# Antibody replacements against the rhodanese domain of dual specificity protein phosphatase 2

An arginine, long and positively charged, sits on a loop at the target site, which also takes in a leucine-rich helix and a short strand. The target is the rhodanese domain of human dual specificity protein phosphatase 2. All structures and binding effects here are inferred by computation, not measured.

Target sequence: EAERTLLLDCRPFLAFCRRHVRAARPVPWNALLRRRARGPPAAVLACLLPDRALRTRLVRGELARAVVLDEGSASVAELRPDSPAHVLLAALLHETRAGPTAVYFLRGGFDGFQGCCPDLCS

Starting antibody Fv: VH: QVQLVQSGAEVKKPGASVKVSCKASGYTFTYSLMHWVRQAPGQGLEWVGWISWRDGNTFYAQKFRGRVTMTRDTSISTAYMELSRLRSDDTAVYYCARDEDEYVDDALAYWGRGTLVTVSS VL: QAVLTQPPSVSGAPGQRVTISCTGSSSKNGFFIPIHWYQQLPGTAPKLLIYGDNERPSGVPDRFSGSKSGTSASLAITGLQAEDEADYYCQSFDLSGRVYVFGGGTQLTVL

Co-folded model of the target and the binder:
Amino acid sequence: EAERTLLLDCRPFLAFCRRHVRAARPVPWNALLRRRARGPPAAVLACLLPDRALRTRLVRGELARAVVLDEGSASVAELRPDSPAHVLLAALLHETRAGPTAVYFLRGGFDGFQGCCPDLCS
Amino acid sequence: QVQLVQSGAEVKKPGASVKVSCKASGYTFTYSLMHWVRQAPGQGLEWVGWISWRDGNTFYAQKFRGRVTMTRDTSISTAYMELSRLRSDDTAVYYCARDEDEYVDDALAYWGRGTLVTVSS
Amino acid sequence: QAVLTQPPSVSGAPGQRVTISCTGSSSKNGFFIPIHWYQQLPGTAPKLLIYGDNERPSGVPDRFSGSKSGTSASLAITGLQAEDEADYYCQSFDLSGRVYVFGGGTQLTVL
Repeated sequence: EAERTLLLDCRPFLAFCRRHVRAARPVPWNALLRRRARGPPAAVLACLLPDRALRTRLVRGELARAVVLDEGSASVAELRPDSPAHVLLAALLHETRAGPTAVYFLRGGFDGFQGCCPDLCS
Repeated sequence: QVQLVQSGAEVKKPGASVKVSCKASGYTFTYSLMHWVRQAPGQGLEWVGWISWRDGNTFYAQKFRGRVTMTRDTSISTAYMELSRLRSDDTAVYYCARDEDEYVDDALAYWGRGTLVTVSS
Repeated sequence: QAVLTQPPSVSGAPGQRVTISCTGSSSKNGFFIPIHWYQQLPGTAPKLLIYGDNERPSGVPDRFSGSKSGTSASLAITGLQAEDEADYYCQSFDLSGRVYVFGGGTQLTVL
């Protein structure tokens, strides 16, 4: 159900503040976090998703799905390896691999979503 | 209903090039990728690469880089795969396959019937 | 480089249940997005059978099901019928290499 879906927005924070998909959570990303978010996937995930309670639910498989979006990439296949969406997806896939949580990327990102579904943005 | 109609079988000599076409009919999702997948006789499926329908960007499997070129012409809804410097082990059926449907699913929902390319002296 | 490993063949009698496994080989970098399954009948193109680990496209009978547990995925076929005799492929996306990967295929024989 909708309450078991985690929607993660990898756009810059100021872009998120201007407009975003309702119920999406912003993911912190900057040059310092990129350098400090090295190492095992669990450490990377802790940097990008600092809410410990949410992270615990995610790792335990208590969420049905996690969806990652960026500004407008058409597919996960187009993501550069050093991009925030790629880094977050890799950490999520590793940390959820033992459980039932499905990990997705929103094709077309925020640009595609606001074009088709502007009423669901705030 | 989406259909992918591929060009007919080709017989080529080693060293030549081949260009296979794949015409899509029906609805096209803006963010779809067109994939090319080949299957040598009696063998499994081997991914060749994709082309983005929206902007023409491509990504190829390492094995084919330098020999494959994928293009598309949106005005006639057609994708192309060209493979150069053909060798006998390039003999295979070449499929186009496209994802479509929901924004979060990348499964290959639609497949062409395949184009047999035979490379023989 | 990511590899999806399937048994080369499985068999079962009509009416029985068979399963086909699909296991990722890269334990340290074993990132794979949901597994998809394809059926290839002799002489035909592959057809999407299961997507997103466990979802059935319209027209696929409910005797086909998919599941994922840990690093392995499984296709189950119950109530085996003669027309299920085909090759079955799993497929996923290796995020680290940005490549699409097919399993080696499993030949199902209905006895």

Antibody residues carry HC (heavy chain) or LC (light chain) and are numbered sequentially along each chain. Unprefixed residues, such as that arginine, Arg107, are the target's. Each trial is compared with the working design, the best so far.

## LC lysine 28 to glutamine, LC arginine 98 to tyrosine

What does removing positive charges from CDR-L1 and CDR-L3 do?

Prediction: The pair is expected to be damaging, so the start remains the working design. Neither version docks reliably, leaving no contacts to explain why.

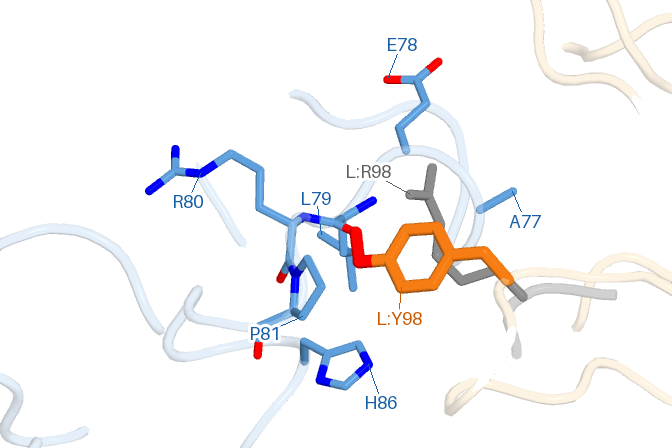
LC arginine 98 to tyrosine near Leu79 and Pro81, with the old side chain gray, the new orange and the target blue. Here and below, any dashes link polar atoms that lie close in one sampled model; only those that persist from model to model count as bonds in the text.

## LC phenylalanine 93 to tyrosine

Does one added hydroxyl in CDR-L3 matter?

Prediction: This replacement is predicted to be advantageous and is kept. The antibody now takes a definite position, with LC Tyr93 against Val76 and Ala77. A ring with a polar tip may suit a partly exposed patch, though no hydrogen bond accounts for the gain.

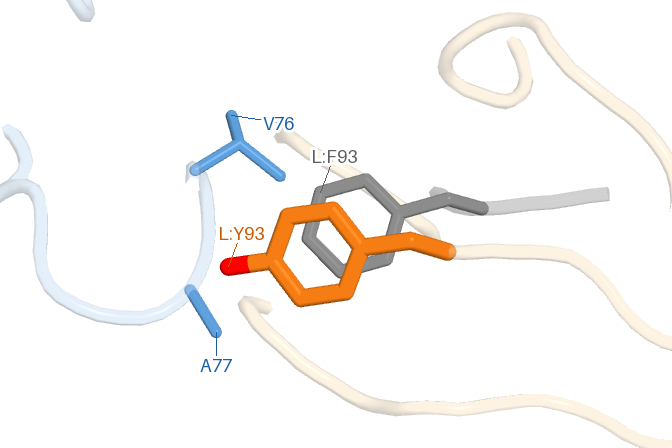
LC phenylalanine 93 to tyrosine, with Val76 and Ala77.

## HC leucine 33 to tyrosine, HC aspartate 99 to glutamine

What if CDR-H1 gains bulk and CDR-H3 sheds a charge?

Prediction: The computed effect is severely damaging. Beforehand, HC Leu33 rests on Ser75 and Glu78, and HC Asp99 forms a salt bridge with Arg107. Afterwards the placement is uncertain. Glutamine cannot pair charges and tyrosine may crowd its neighbours, so either could be responsible.

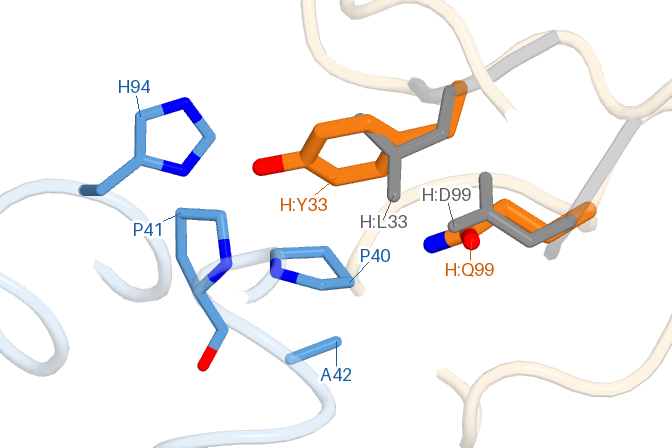
HC leucine 33 to tyrosine and HC aspartate 99 to glutamine, the old binder overlaid on the new pose near Pro40 and His94.

## HC serine 32 to asparagine, LC tyrosine 93 to phenylalanine

How does a CDR-H1 amide fare alongside the original CDR-L3 ring?

Prediction: Together they are predicted to be damaging, and no dependable complex emerges. HC Ser32 has no lasting contact to lose, whereas LC Tyr93 covers Val76 and Ala77. Undoing the earlier gain is the likelier cause.

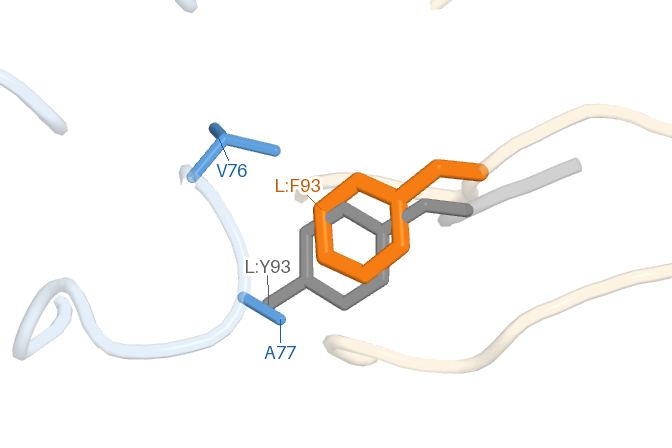
LC tyrosine 93 to phenylalanine, with Val76 and Ala77.

## LC tyrosine 93 to phenylalanine, LC arginine 98 to lysine

What comes of two conservative replacements in CDR-L3?

Prediction: They are modelled as severely damaging, with docking unresolved. In the working design, LC Arg98 hydrogen-bonds to the Leu79 backbone and leans on Pro81. Lysine keeps the charge but lacks the flat guanidinium group, which may compound the loss of the tyrosine.

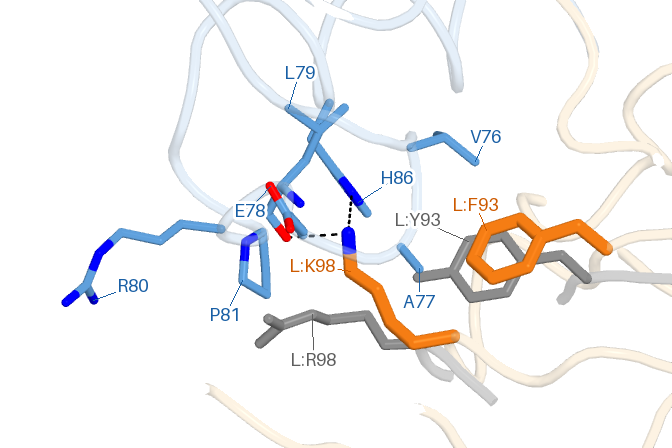
LC arginine 98 to lysine and LC tyrosine 93 to phenylalanine, with Val76, Ala77, Leu79 and Pro81.

## HC tyrosine 103 to tryptophan, LC tyrosine 93 to glutamine

What happens when one ring grows and another becomes an amide?

Prediction: This trial is predicted to be severely damaging and yields no trustworthy arrangement. HC Tyr103 only grazes Arg107, so removing the ring over Val76 and Ala77 is a plausible cause, although tryptophan could contribute.

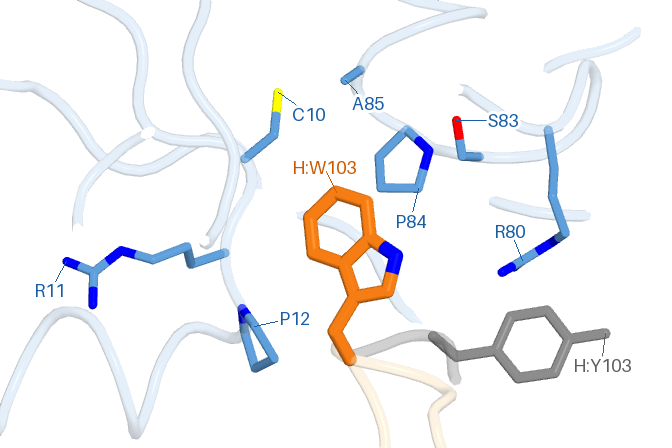
HC tyrosine 103 to tryptophan, the old binder overlaid on the new pose near Arg11, Pro12 and Pro84.

## HC valine 104 to glutamate, LC leucine 95 to serine

Do polar side chains suit these CDR-H3 and CDR-L3 positions?

Prediction: The combination is expected to be severely damaging. HC Val104 originally meets Leu106, while LC Leu95 nestles against His86, Leu89, Ala90 and Leu93 on the helix. The variant has no settled position, probably because it gives up hydrophobic burial.

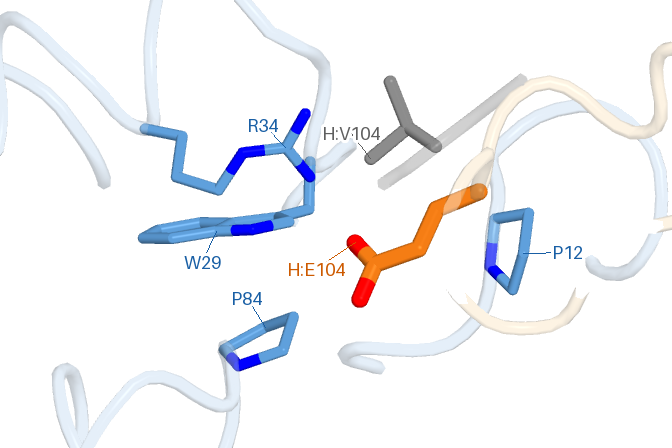
HC valine 104 to glutamate, the old binder overlaid on the new pose near Trp29 and Arg34.

## HC aspartate 101 to tryptophan

How does a large aromatic fare here in CDR-H3?

Prediction: It is predicted to be tolerated, with little net change, and is not kept. Aspartate skims Arg107, whereas tryptophan lies across Arg107, Gly108 and Gly112. HC Tyr31 gains a backbone hydrogen bond to Arg107 as HC Glu100 loses one, and other packing shifts, so gains and losses may cancel.

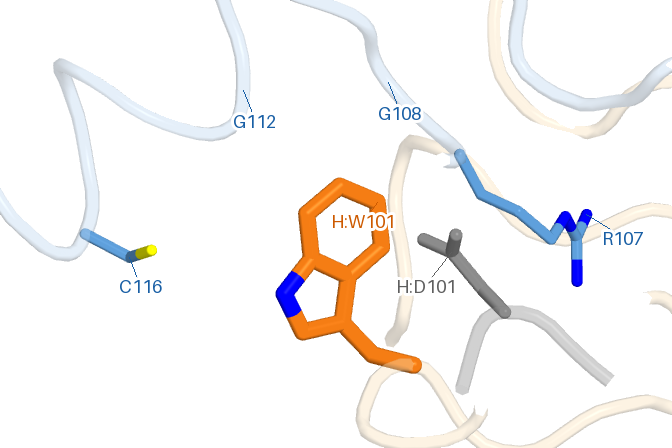
HC aspartate 101 to tryptophan, with Arg107, Gly108 and Gly112.

## LC phenylalanine 32 to valine, LC arginine 98 to isoleucine

What do branched aliphatic side chains do in CDR-L1 and CDR-L3?

Prediction: Their modelled effect is severely damaging, and the antibody cannot be placed reliably. LC Phe32 normally spans Val76, Leu89, Leu93, Tyr104 and Phe105, probably beyond valine's reach. Isoleucine, for its part, has no side-chain donor for the Leu79 backbone.

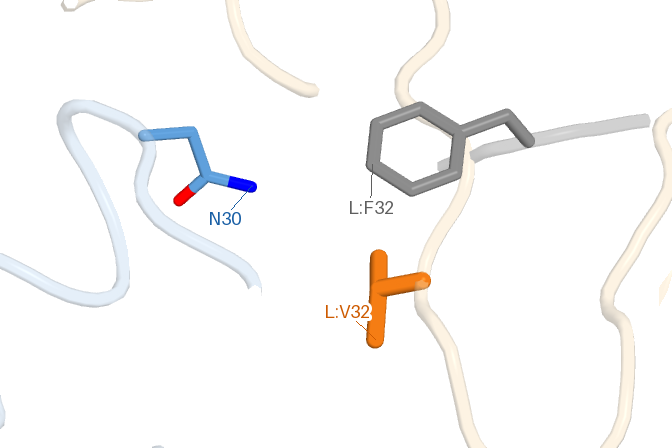
LC phenylalanine 32 to valine, the old binder overlaid on the new pose near Asn30.

## HC aspartate 101 to proline, LC isoleucine 33 to leucine

What follows from stiffening CDR-H3 and moving a side-chain branch in CDR-L1?

Prediction: The pair is predicted to be advantageous, and both are kept. Proline, like aspartate, only brushes Arg107. LC Ile33 scarcely reaches Val103, but LC Leu33 sits against Val76 and Leu93. LC Phe32 releases those two and Leu89, while LC Phe31 picks up Leu93 and His94. Either this repacking or proline's rigidity could explain the gain.

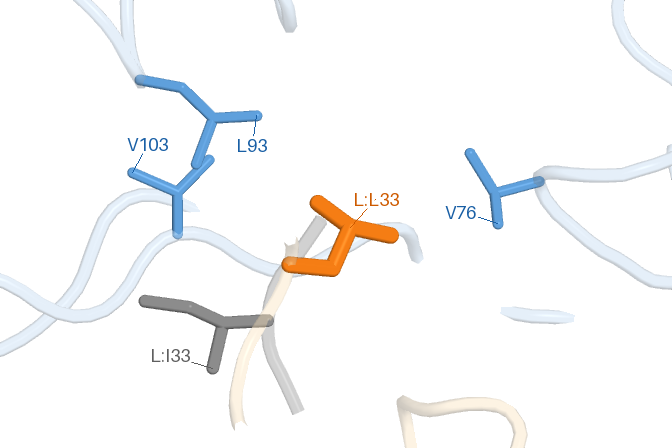
LC isoleucine 33 to leucine, with Val76, Leu93 and Val103.

## LC phenylalanine 31 to leucine, LC proline 34 to histidine

How does CDR-L1 respond to a smaller hydrophobe and a polar ring?

Prediction: These replacements are predicted to be strongly advantageous, and both join the working design. LC Leu31 retains the contacts with Leu93 and His94 and adds Ala90. LC His34 meets Tyr104, as proline does, and also hydrogen-bonds to the Val103 backbone. A closer helix fit and a polar anchor on the strand may both help.

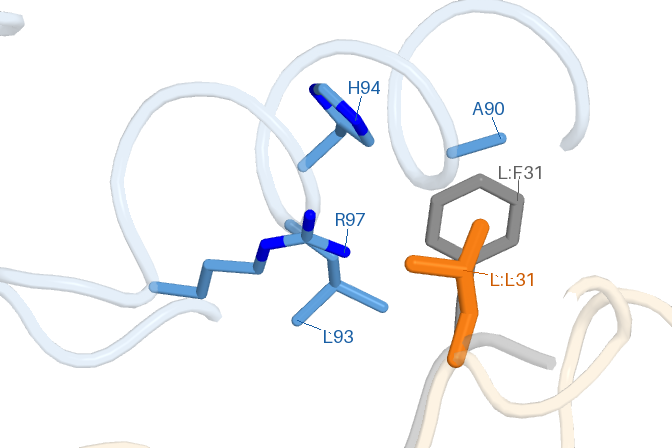
LC phenylalanine 31 to leucine, with Ala90, Leu93 and His94.

## HC leucine 33 to serine, LC tyrosine 93 to phenylalanine

What does trimming side chains in CDR-H1 and CDR-L3 do now?

Prediction: It is expected to be damaging. Serine loses leucine's hold on Ser75 and Glu78. Phenylalanine still covers Val76 and Ala77, but LC Leu31 leaves His94 and LC Leu95 leaves Leu93. New contacts from HC Tyr31 apparently do not compensate.

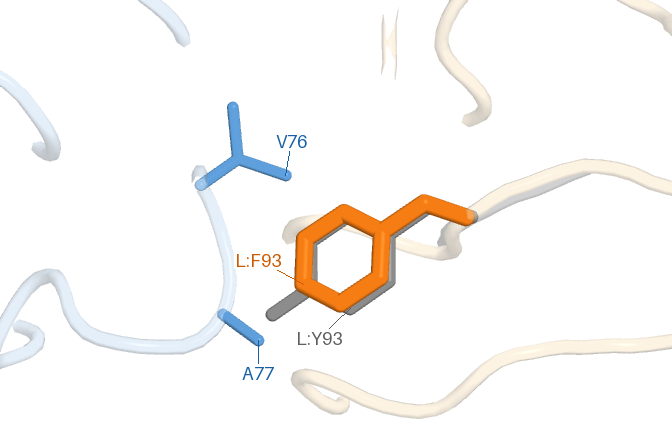
LC tyrosine 93 to phenylalanine beside Val76 and Ala77.

## HC tryptophan 50 to tyrosine, HC tyrosine 103 to asparagine

How do smaller residues serve in CDR-H2 and CDR-H3?

Prediction: The computed outcome is damaging. HC Tyr50 preserves the Ala77 contact, and HC Asn103 trades a faint touch on Arg107 for packing against Leu106. HC Asp106, however, loses its Ser75 hydrogen bond and Arg107 salt bridge, which may outweigh bonds gained elsewhere.

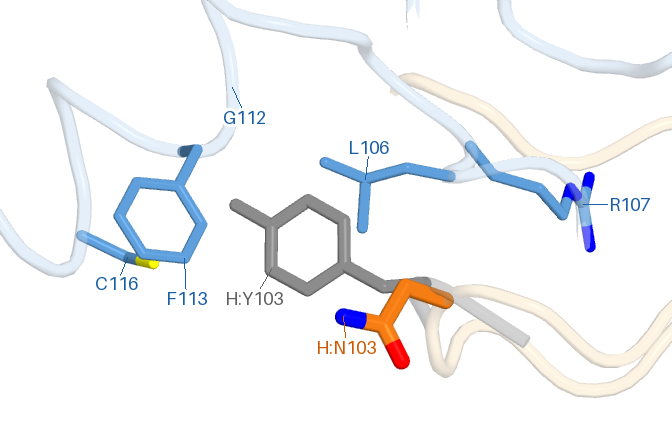
HC tyrosine 103 to asparagine, with Leu106 and Arg107.

## HC valine 104 to proline

Does another proline in CDR-H3 make a difference?

Prediction: It is predicted to be tolerated, essentially neutral, and is not kept. HC Val104 by now has no persistent contact, while proline reaches the target's Tyr104. Hydrogen bonds also appear from HC Asp105 to Arg107 and LC Arg98 to Leu79. The contacts do not explain the lack of gain.

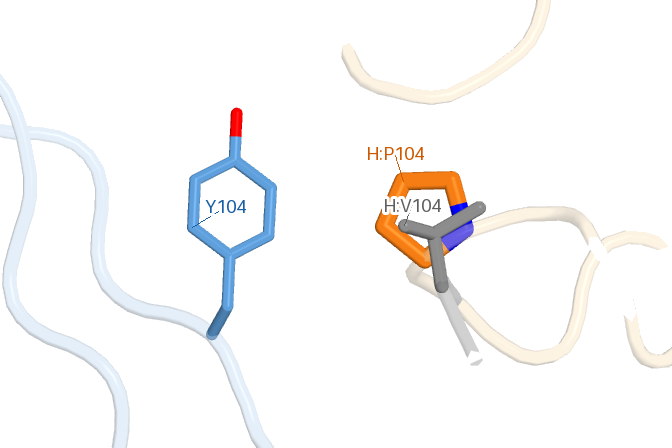
HC valine 104 to proline, with the target's Tyr104.

## HC glutamate 100 to aspartate, HC valine 104 to proline

What if that proline comes with a shorter acid nearby?

Prediction: This too is modelled as tolerated, and the working design stands. HC Asp100 lacks glutamate's backbone hydrogen bond to Arg107, and proline only skims Phe105 and Arg107. HC Leu33 leaves Ser75, but HC Asp105 gains a backbone bond to Arg107, perhaps restoring the balance.

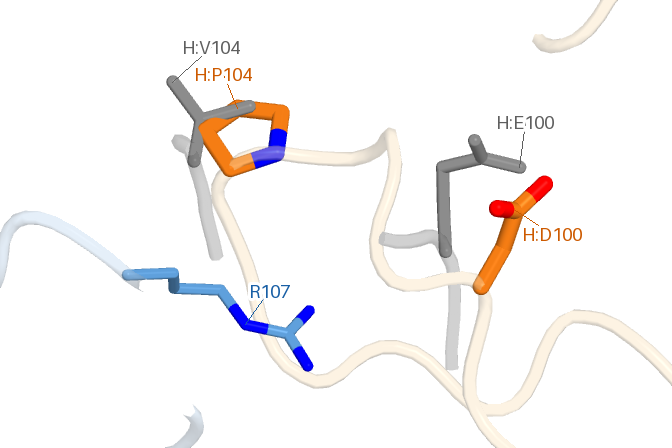
HC valine 104 to proline and HC glutamate 100 to aspartate, with Arg107.

## LC leucine 31 to serine, LC tyrosine 100 to proline

What do compact residues bring to CDR-L1 and CDR-L3?

Prediction: They are predicted to be severely damaging. Serine reduces leucine's packing on Ala90, Leu93 and His94 to a graze of Leu93. Proline abandons tyrosine's contact with Ala77, and LC Leu95 slips off Leu93. Lost packing on both patches is the likely reason.

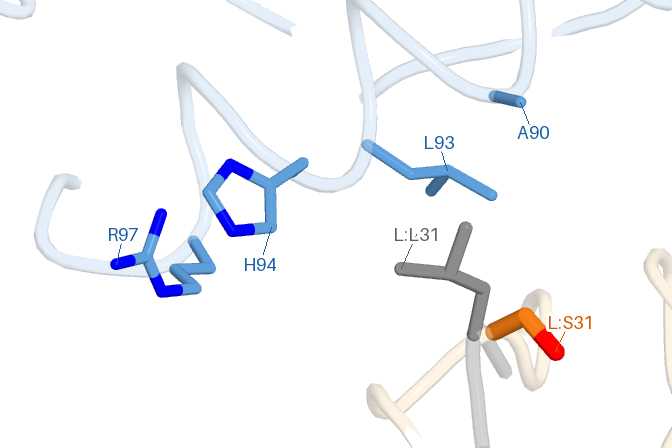
LC leucine 31 to serine, with Ala90, Leu93 and His94.

## Which design comes out best?

It combines LC phenylalanine 31 to leucine, LC isoleucine 33 to leucine, LC proline 34 to histidine, LC phenylalanine 93 to tyrosine and HC aspartate 101 to proline. It is predicted to be far better than the start, with a confidently modelled interface.

Final sequence: VH: QVQLVQSGAEVKKPGASVKVSCKASGYTFTYSLMHWVRQAPGQGLEWVGWISWRDGNTFYAQKFRGRVTMTRDTSISTAYMELSRLRSDDTAVYYCARDEPEYVDDALAYWGRGTLVTVSS VL: QAVLTQPPSVSGAPGQRVTISCTGSSSKNGLFLHIHWYQQLPGTAPKLLIYGDNERPSGVPDRFSGSKSGTSASLAITGLQAEDEADYYCQSYDLSGRVYVFGGGTQLTVL

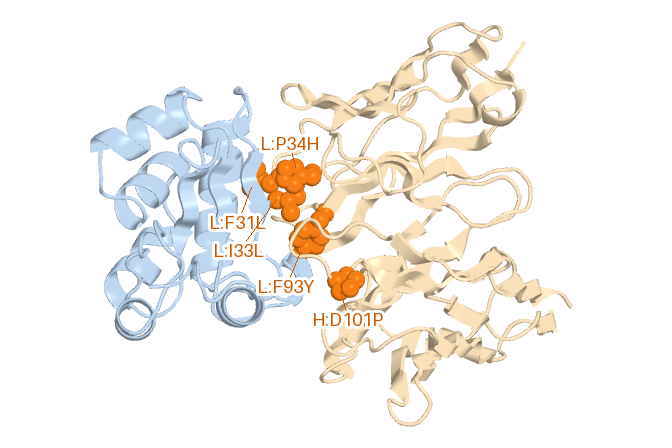
The final complex, with the target pale blue, the binder pale orange and side chains that differ from the start as orange spheres.

## What does this target want from a binder?

The predictions favor leucines at LC 31, 33 and 95 around the helix bearing Leu93, and a hydrogen-bonding histidine at LC 34 beside Val103 and Tyr104. They favor aromatics around Ala77: HC Trp50, LC Tyr100 and LC Tyr93, the only retained replacement tested alone. HC Leu33 covers Ser75 and Glu78, and LC Arg98 rests on Pro81. Arg107 calls for acids at HC 99 and 106, supported by a backbone hydrogen bond.

Mostly on the evidence of paired replacements, the predictions argue against small polar residues in place of the packing leucines, replacing LC Tyr93 or LC Arg98, and disturbing the salt bridges. Extra contacts from HC 101 or 104 bring no predicted gain by themselves.